The target, a MurR/RpiR family transcriptional regulator from Streptococcus (possibly one domain of it): IDDTLSLLHHDSLQKATNMLVKASQIVMVSAGDAYEMGETFKNRLLKIGKLVITERRNDNLYFLASVAEVTSCFILISYSGETEQVIKIADKLVERQIPAIVLTSYGDNSLAQRFDTVLHLSTREKLVDNLGNFSSLISISMLLDILYASAFNADREVHYQKRLELSRGFEKRRMSHNPIINDHDV

The starting minibinder, 69 residues long: MSEKEFLEAALVALEDHKDETIDIAEELKEEGIIDEETAEELKEIAREQAEEYAEIIKEELEEVEEKEQ

Backbone model:
Amino acid sequence: IDDTLSLLHHDSLQKATNMLVKASQIVMVSAGDAYEMGETFKNRLLKIGKLVITERRNDNLYFLASVAEVTSCFILISYSGETEQVIKIADKLVERQIPAIVLTSYGDNSLAQRFDTVLHLSTREKLVDNLGNFSSLISISMLLDILYASAFNADREVHYQKRLELSRGFEKRRMSHNPIINDHDV
Amino acid sequence: MSEKEFLEAALVALEDHKDETIDIAEELKEEGIIDEETAEELKEIAREQAEEYAEIIKEELEEVEEKEQ
Repeated sequence: IDDTLSLLHHDSLQKATNMLVKASQIVMVSAGDAYEMGETFKNRLLKIGKLVITERRNDNLYFLASVAEVTSCFILISYSGETEQVIKIADKLVERQIPAIVLTSYGDNSLAQRFDTVLHLSTREKLVDNLGNFSSLISISMLLDILYASAFNADREVHYQKRLELSRGFEKRRMSHNPIINDHDV
Repeated sequence: MSEKEFLEAALVALEDHKDETIDIAEELKEEGIIDEETAEELKEIAREQAEEYAEIIKEELEEVEEKEQ
């Protein structure tokens, strides 16, 4: 009965989206197998002007967690929620009160317990069949795509409202100045 | 599970994940979380990613099949 959408709570997706839109920069903690998924996400977010930092080395990610502005948002990816290096980074973020979005498996795990905003991957039963790590990487990619789409939608709504405000101002000037239309001539 | 069997199962799983993402995009739209244009963008992303990964897997499968000959 549970499907991926029922694991992806509406409130959690909206919270994560708001965190991404608000953040001054985004840091992907996706070293190792998930690194390339972080690079893909970085390239997608560039389309809406969001700066995403990726890094292959966990010690550099820990350094980033230690020095990042508190207006940063981290995305922490750990299928098990028990990856030691990710938890070390998470503890630094908690200490500094820097917000993070957790992408992890379903269930109560060490990483998920540290943060309010958790997006759960597909059910574990599907992911532990014969495909192992491949299934978990695909599920991470799917969840990042969903998160991107939600952020893209939120960004477009903001830009749409801005364009409406500009249009209203422009139309007001046209009515007061110049009924002349471009099709008359030059 | 042989390498061939694993790669064939990976193609099936890839197609299933693509279809699931497409279904999720439609559900998010129906719930008002994303608009129609955004839902179509997500569906296109899912199709493109599945195509890219499938191409890589099929190339590896060809190599395995050649080795078995």

The target's site was mostly helical. It included a stretch from Asn130 to Arg156, with Leu5, His10, Leu13 and Arg44 from other helices and Arg124 from a loop. All structures and outcomes here were computed, with each swap judged at a modelled interface, and none was measured. Every swap was made on the binder, using the best design so far as the template.

## Design 1: Ile34→Leu

The first swap moved a side-chain branch in the binder's loop. The old contacts of Ile34 were unknown, because the starting binder could not be placed reliably. What Ile34→Leu produced was tighter predicted binding, and this design became the template. Leu34 rested against the target's Ala149 and Asn153, a spot its shape may have fitted better.

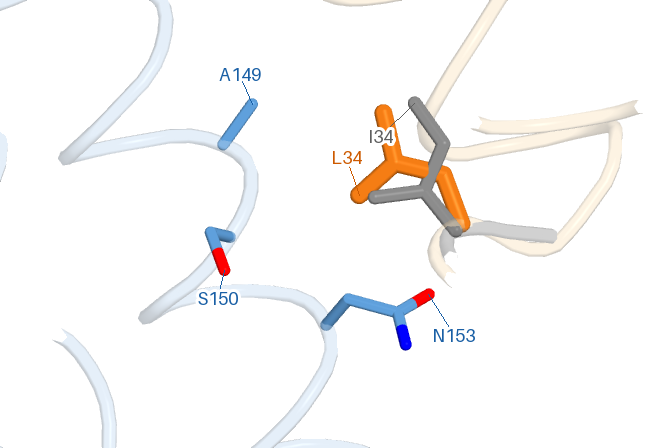
Ile34→Leu beside the target's Ala149, Ser150 and Asn153, with the old side chain gray, the new one orange and target residues blue. Each close-up shows one of several predicted models, with close polar atoms joined by dashes; the text goes by what most predictions agree on, which may be fewer bonds.

## Design 2: Ile33→Tyr

The neighboring loop residue, Ile33, lay against the target's His10 and hydrogen-bonded through its backbone to Asn153. With tyrosine there, predicted affinity decreased relative to the template. The binder no longer had a dependable placement, perhaps because the ring was too bulky beside His10.

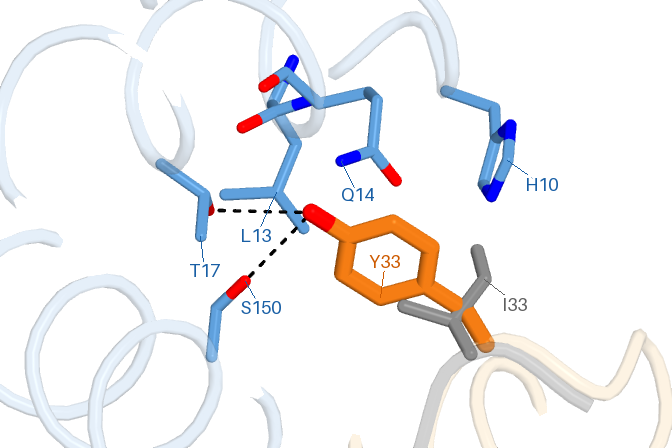
Ile33→Tyr near the target's His10, Leu13 and Gln14.

## Design 3: Phe6→Leu + Leu42→Val

Phe6, in the binder's first helix, touched the target's Leu131, while Leu42, in the second, covered Asp145, Ile146 and Ala149. With both swaps applied, predicted binding was greatly reduced. No trustworthy arrangement emerged. Each swap shrank a hydrophobic side chain and could have left a gap, so neither could be blamed alone.

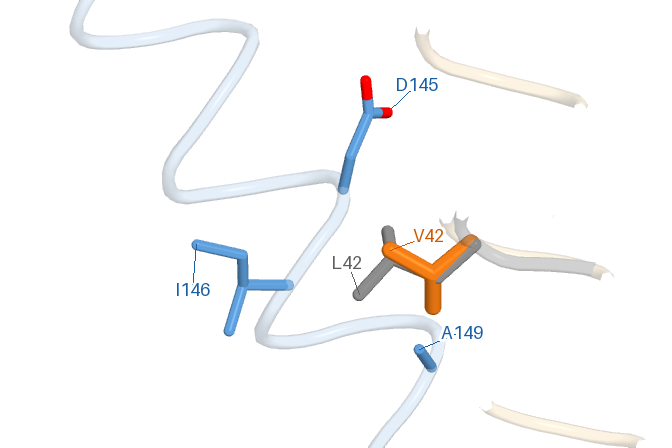
Leu42→Val, laid onto the earlier design's pose, with the target's Asp145, Ile146 and Ala149.

## Design 4: His17→Tyr + Leu34→Tyr

His17, in the first helix, sat against the target's Ile138 and Ser139, and Leu34 against Ala149 and Asn153. In a phrase, the prediction for this pair was much better, and it became the template.

Tyr17 contacted the target's Ile138 and Met142 and hydrogen-bonded to Ser139. Tyr34 kept the leucine's contacts, reached Ser150, and hydrogen-bonded to that serine and the backbone of Ile146. Elsewhere, the binder's Glu41 engaged the target's Tyr148, and the binder's Thr38 met Phe152 but lost a hydrogen bond to Arg156. Tyrosine offers a broad ring with a polar tip, which plausibly suited these partly polar patches, though the credit could not be divided.

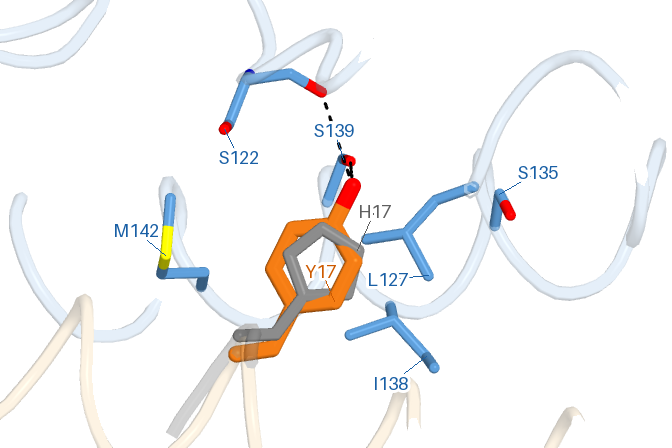
His17→Tyr among the target's Ser135, Ile138, Ser139 and Met142.

## Design 5: Leu28→Phe + Ile45→Val

Leu28, late in the first helix, only grazed the target's Leu13. Ile45, in the second, lay against Arg44, Asp145 and Tyr148. After these swaps, the binder was predicted to bind tighter, and both were carried forward. Phe28 settled against the target's His10 and Leu13, Val45 kept the isoleucine's partners, and the binder's Glu31 lost a hydrogen bond to His10. The larger ring may have filled spare room, but this design did not separate the swaps.

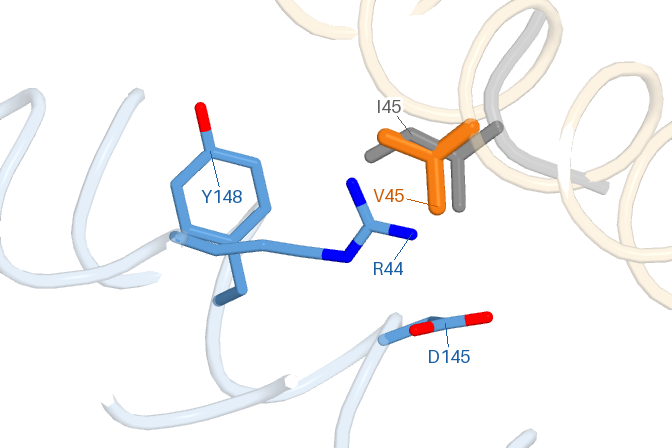
Ile45→Val with the target's Arg44, Asp145 and Tyr148.

## Design 6: Asp16→Asn + Tyr34→Leu

Asp16, in the first helix, brushed the target's Arg124, while Tyr34 made its hydrogen bonds to Ser150 and the Ile146 backbone. Benchmarked against the template, this design ranked far lower for predicted binding. Its position on the target became uncertain. Leucine had served at position 34 in an earlier template, but it could not replace tyrosine's hydrogen bonds. The lost charge at position 16 was another possible cause.

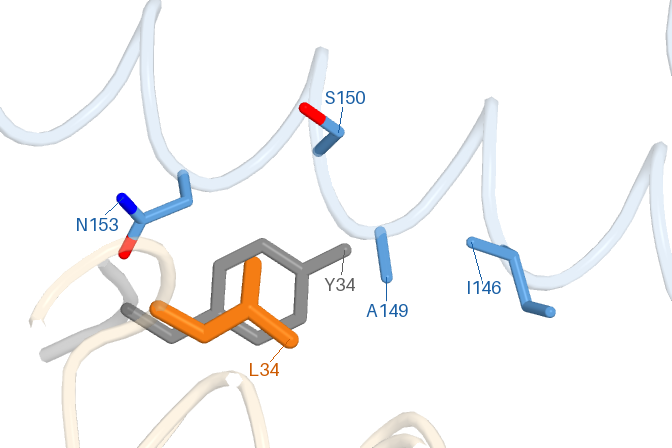
Tyr34→Leu beside the target's Ile146, Ala149, Ser150 and Asn153.

## Design 7: Asp16→Asn + Glu31→Thr

These swaps removed two acidic side chains from the first helix, Asp16 at the fringe of the target's Arg124 and Glu31 at the fringe of His10. What they produced was essentially unaltered predicted binding, so the template stayed. Asn16 skimmed the target's Leu127, and Thr31 made no lasting contact. Since Asn16 was tolerated here, losing Tyr34 was the likelier cause of the drop in design 6.

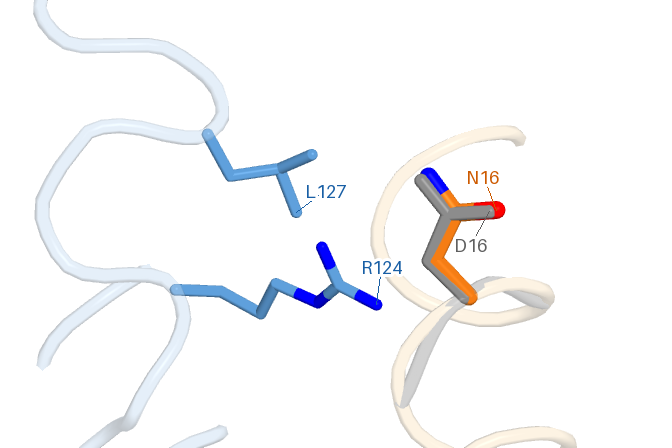
Asp16→Asn near the target's Arg124 and Leu127.

## Design 8: Val45→Ile

This swap restored the original residue where Val45 met the target's Arg44, Asp145 and Tyr148. Predicted affinity roughly matched that of the template, which kept its valine. Ile45 touched the same partners, so its extra carbon apparently added little. That pointed to Phe28 as the main source of the gain in design 5.

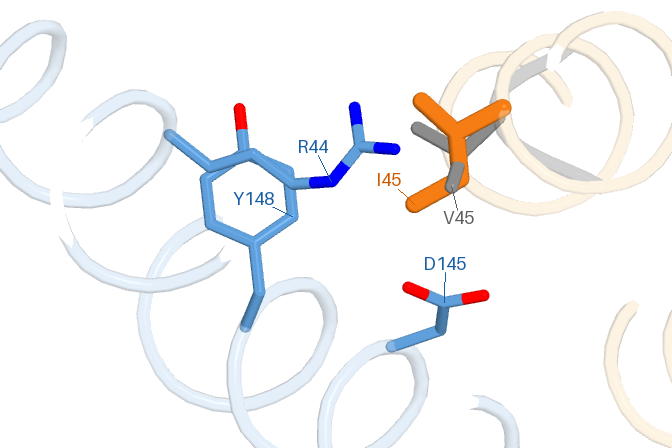
Val45→Ile against the target's Arg44, Asp145 and Tyr148.

## Design 9: Glu37→Leu

Glu37, early in the second helix, leaned on the target's Phe152 and Arg156 and formed a salt bridge with the arginine. With Glu37→Leu applied, predicted binding was maintained, and the template did not change. Leu37 retained only a faint contact with Phe152. Salt bridges exposed to water often contribute little, which may have been the case here.

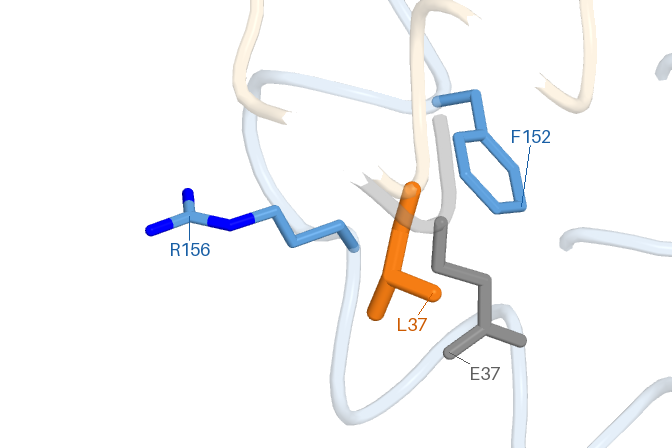
Glu37→Leu beside the target's Phe152 and Arg156.

## Design 10: Thr21→Ser + Phe28→Pro

Both positions lay in the first helix, Thr21 just reaching the target's Met142 and Phe28 pressing on His10 and Leu13. Summed up briefly, the prediction was much worse. The binder could not be positioned with confidence. Proline was the natural suspect, since it removed the ring and lacks the backbone NH that a helix uses for hydrogen bonding, but Ser21 was never tried alone.

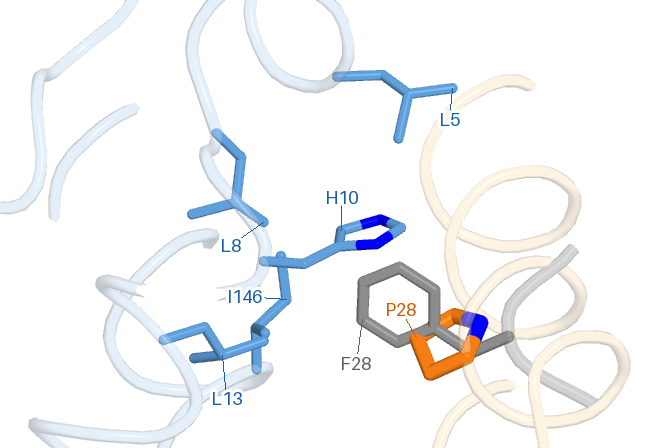
Phe28→Pro, laid onto the earlier design's pose, near the target's Leu5, His10 and Leu13.

## Design 11: Glu20→Lys + Ile24→His

In the first helix, Glu20 formed a salt bridge with the target's Arg124 and touched Met142. A turn later, Ile24 nestled among Leu5, Met142 and Ile146. After these swaps, the binder was expected to bind far more loosely. Lys20 found no stable partner, and His24 only skirted the target's Ser6. A positive charge facing arginine and a polar ring in a hydrophobic cluster were both plausible causes.

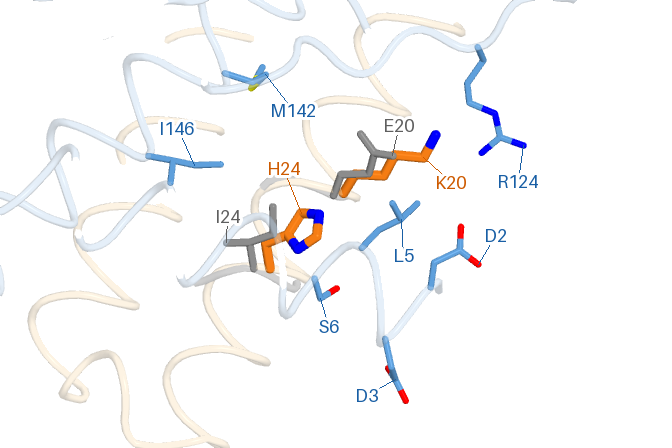
Glu20→Lys + Ile24→His with the target's Leu5, Ser6, Arg124, Met142 and Ile146.

## Design 12: Asp35→Leu + Thr38→Phe

Asp35, in the loop, paired with the target's Arg156 and hydrogen-bonded through its backbone to Asn153. Thr38, in the second helix, fitted against Ala149, Phe152 and Asn153, also hydrogen-bonding to Asn153. Against the template, this design ranked far lower for predicted binding. No reliable complex was found. Phenylalanine may have crowded a snug spot, or the loop may have needed its aspartate.

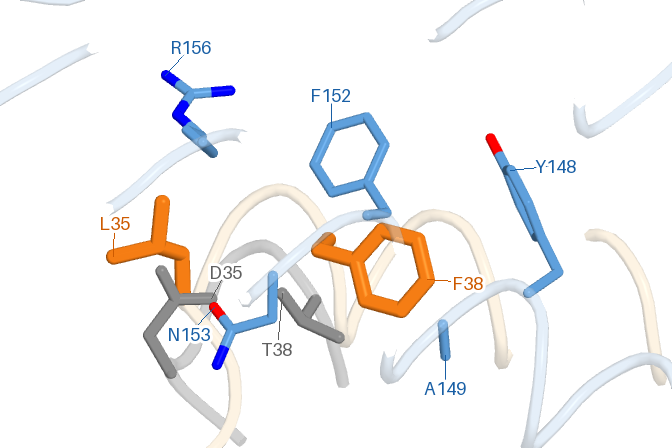
Asp35→Leu + Thr38→Phe by the target's Ala149, Phe152, Asn153 and Arg156.

## Design 13: Thr38→Ala

This swap trimmed Thr38, with its hydrogen bond to the target's Asn153 and its contacts with Ala149 and Phe152, to a methyl group. The result was about the same predicted binding, and the template kept threonine. Ala38 still touched Phe152 and Asn153, without the hydrogen bond. The hydroxyl thus seemed dispensable, and any harm from Phe38 had more likely come from its bulk.

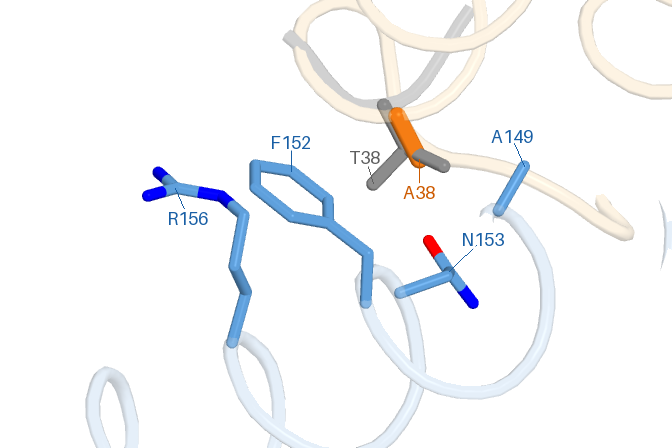
Thr38→Ala with the target's Ala149, Phe152 and Asn153.

## Design 14: Glu31→Lys + Ile57→Leu

Glu31 made glancing contact with the target's His10, and Ile57, in the second helix, rested on Phe134. Predicted affinity for this pair was level with the template, so neither swap was adopted. Lys31 had no consistent target contact, while Leu57 still met Phe134. Charge at position 31 seemed unimportant, and the target's ring apparently accepted either aliphatic shape.

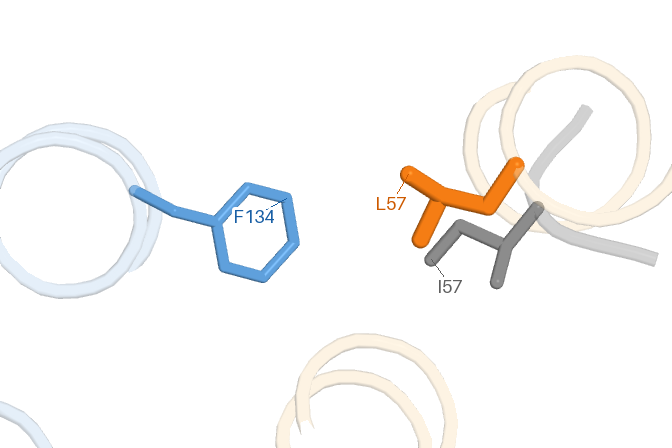
Ile57→Leu against the target's Phe134.

## Design 15: Glu37→Val + Gln49→Asn

Glu37 had its salt bridge to the target's Arg156, and Gln49, midway along the second helix, hydrogen-bonded to Arg44, Ser141 and Asp145. With both swaps applied, binding was predicted to hold steady, leaving the template in place. Val37 contacted Phe152 and Arg156 without a salt bridge, echoing the tolerance in design 9. The shorter Asn49 lost Ser141 but kept its bonds to Arg44 and Asp145, which may have sufficed.

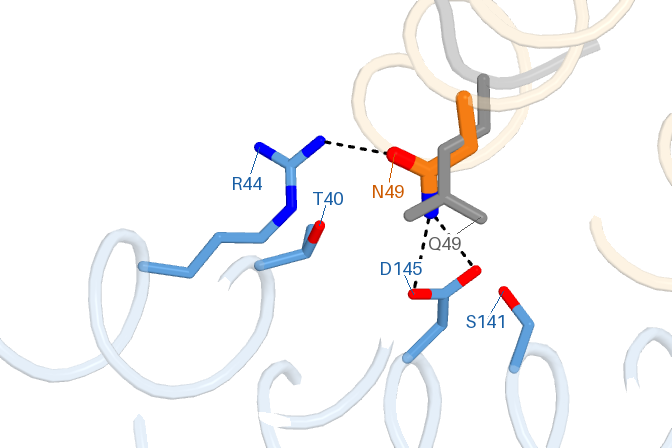
Gln49→Asn among the target's Arg44, Ser141 and Asp145.

## Design 16: Leu42→Ile

Leu42 lay against the target's Asp145 and Ala149, and this swap changed its shape while keeping its size. In short, the prediction was much worse. The contacts did not explain it: Ile42 kept those partners and added Ile146, while the binder's Thr21 gained contact with Met142 and its Glu31 hydrogen-bonded to His10. Isoleucine, like the valine in design 3, branches next to the backbone, which might have strained the helix or its fit.

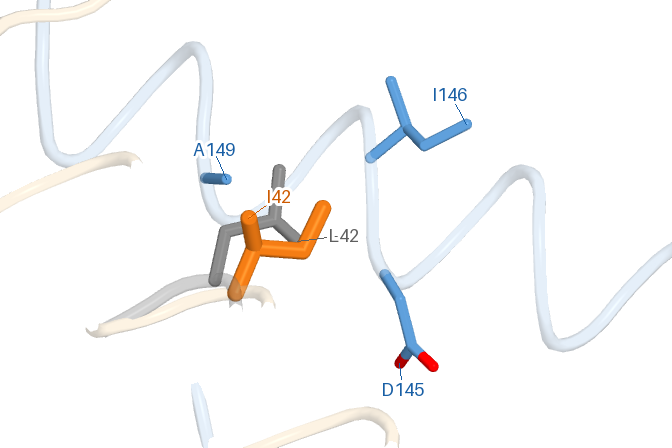
Leu42→Ile against the target's Asp145, Ile146 and Ala149.

## Design 17: Tyr17→Trp

Tyr17 now hydrogen-bonded to the target's Arg124 and Ser139 and lay against Arg124, Ile138 and Met142. After Tyr17→Trp, the binder was expected to bind much as before, and tyrosine was retained. Trp17 contacted Ile138, Ser141 and Met142 and hydrogen-bonded to the Ile138 backbone. Its broader ring and new bond may have offset the bonds it gave up.

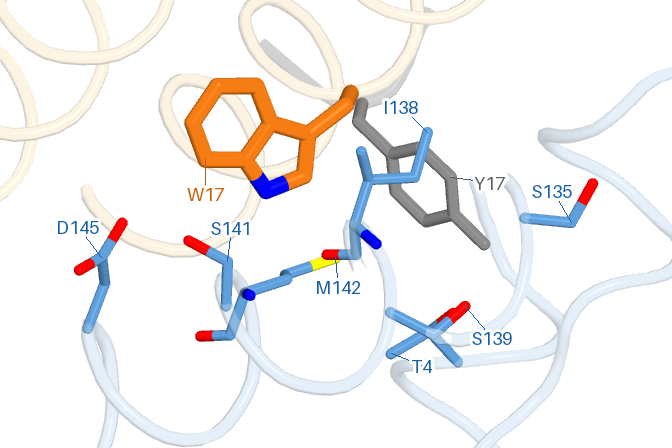
Tyr17→Trp among the target's Ile138, Ser139, Ser141 and Met142.

## What the target wanted

The best overall was design 5, which carried His17→Tyr + Leu28→Phe + Ile34→Tyr + Ile45→Val. It had a confidently modelled interface and far better predicted binding than the start.

Its sequence: MSEKEFLEAALVALEDYKDETIDIAEEFKEEGIYDEETAEELKEVAREQAEEYAEIIKEELEEVEEKEQ

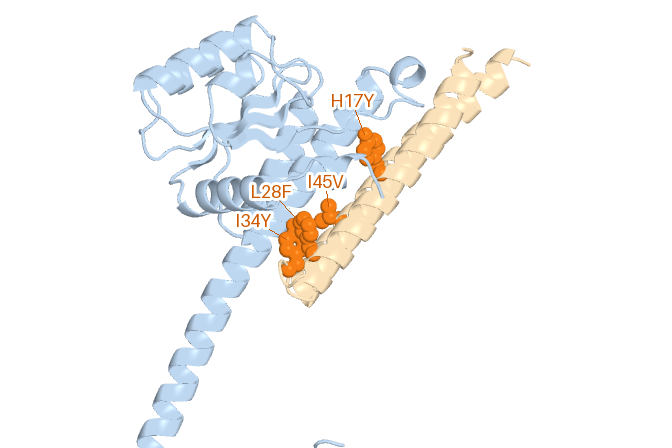
The whole final complex, with the target pale blue, the binder pale orange and side chains that differ from the start as orange spheres.

The predictions favored aromatic rings at three binder positions: tyrosine or tryptophan at 17 against the target's Ile138 and Met142, phenylalanine at 28 against His10 and Leu13, and tyrosine at 34, with its hydroxyl near Ser150 and the Ile146 backbone. They also favored keeping the binder's Ile33 and Leu42, a small residue at 38, valine or isoleucine at 45, and an amide at 49 facing the target's Arg44 and Asp145. On the weaker evidence of paired swaps, they supported the binder's hydrophobic Phe6 and Ile24, and its Glu20 and Asp35 opposite the target's Arg124 and Arg156. Binder positions 16, 31, 37 and 57 tolerated the replacements tried.

The predictions argued against tyrosine at 33 and branching next to the backbone at 42. Less certainly, they also disfavored proline at 28, a positive charge at 20, a polar ring at 24, losing the tyrosine at 34 and bulk at 38.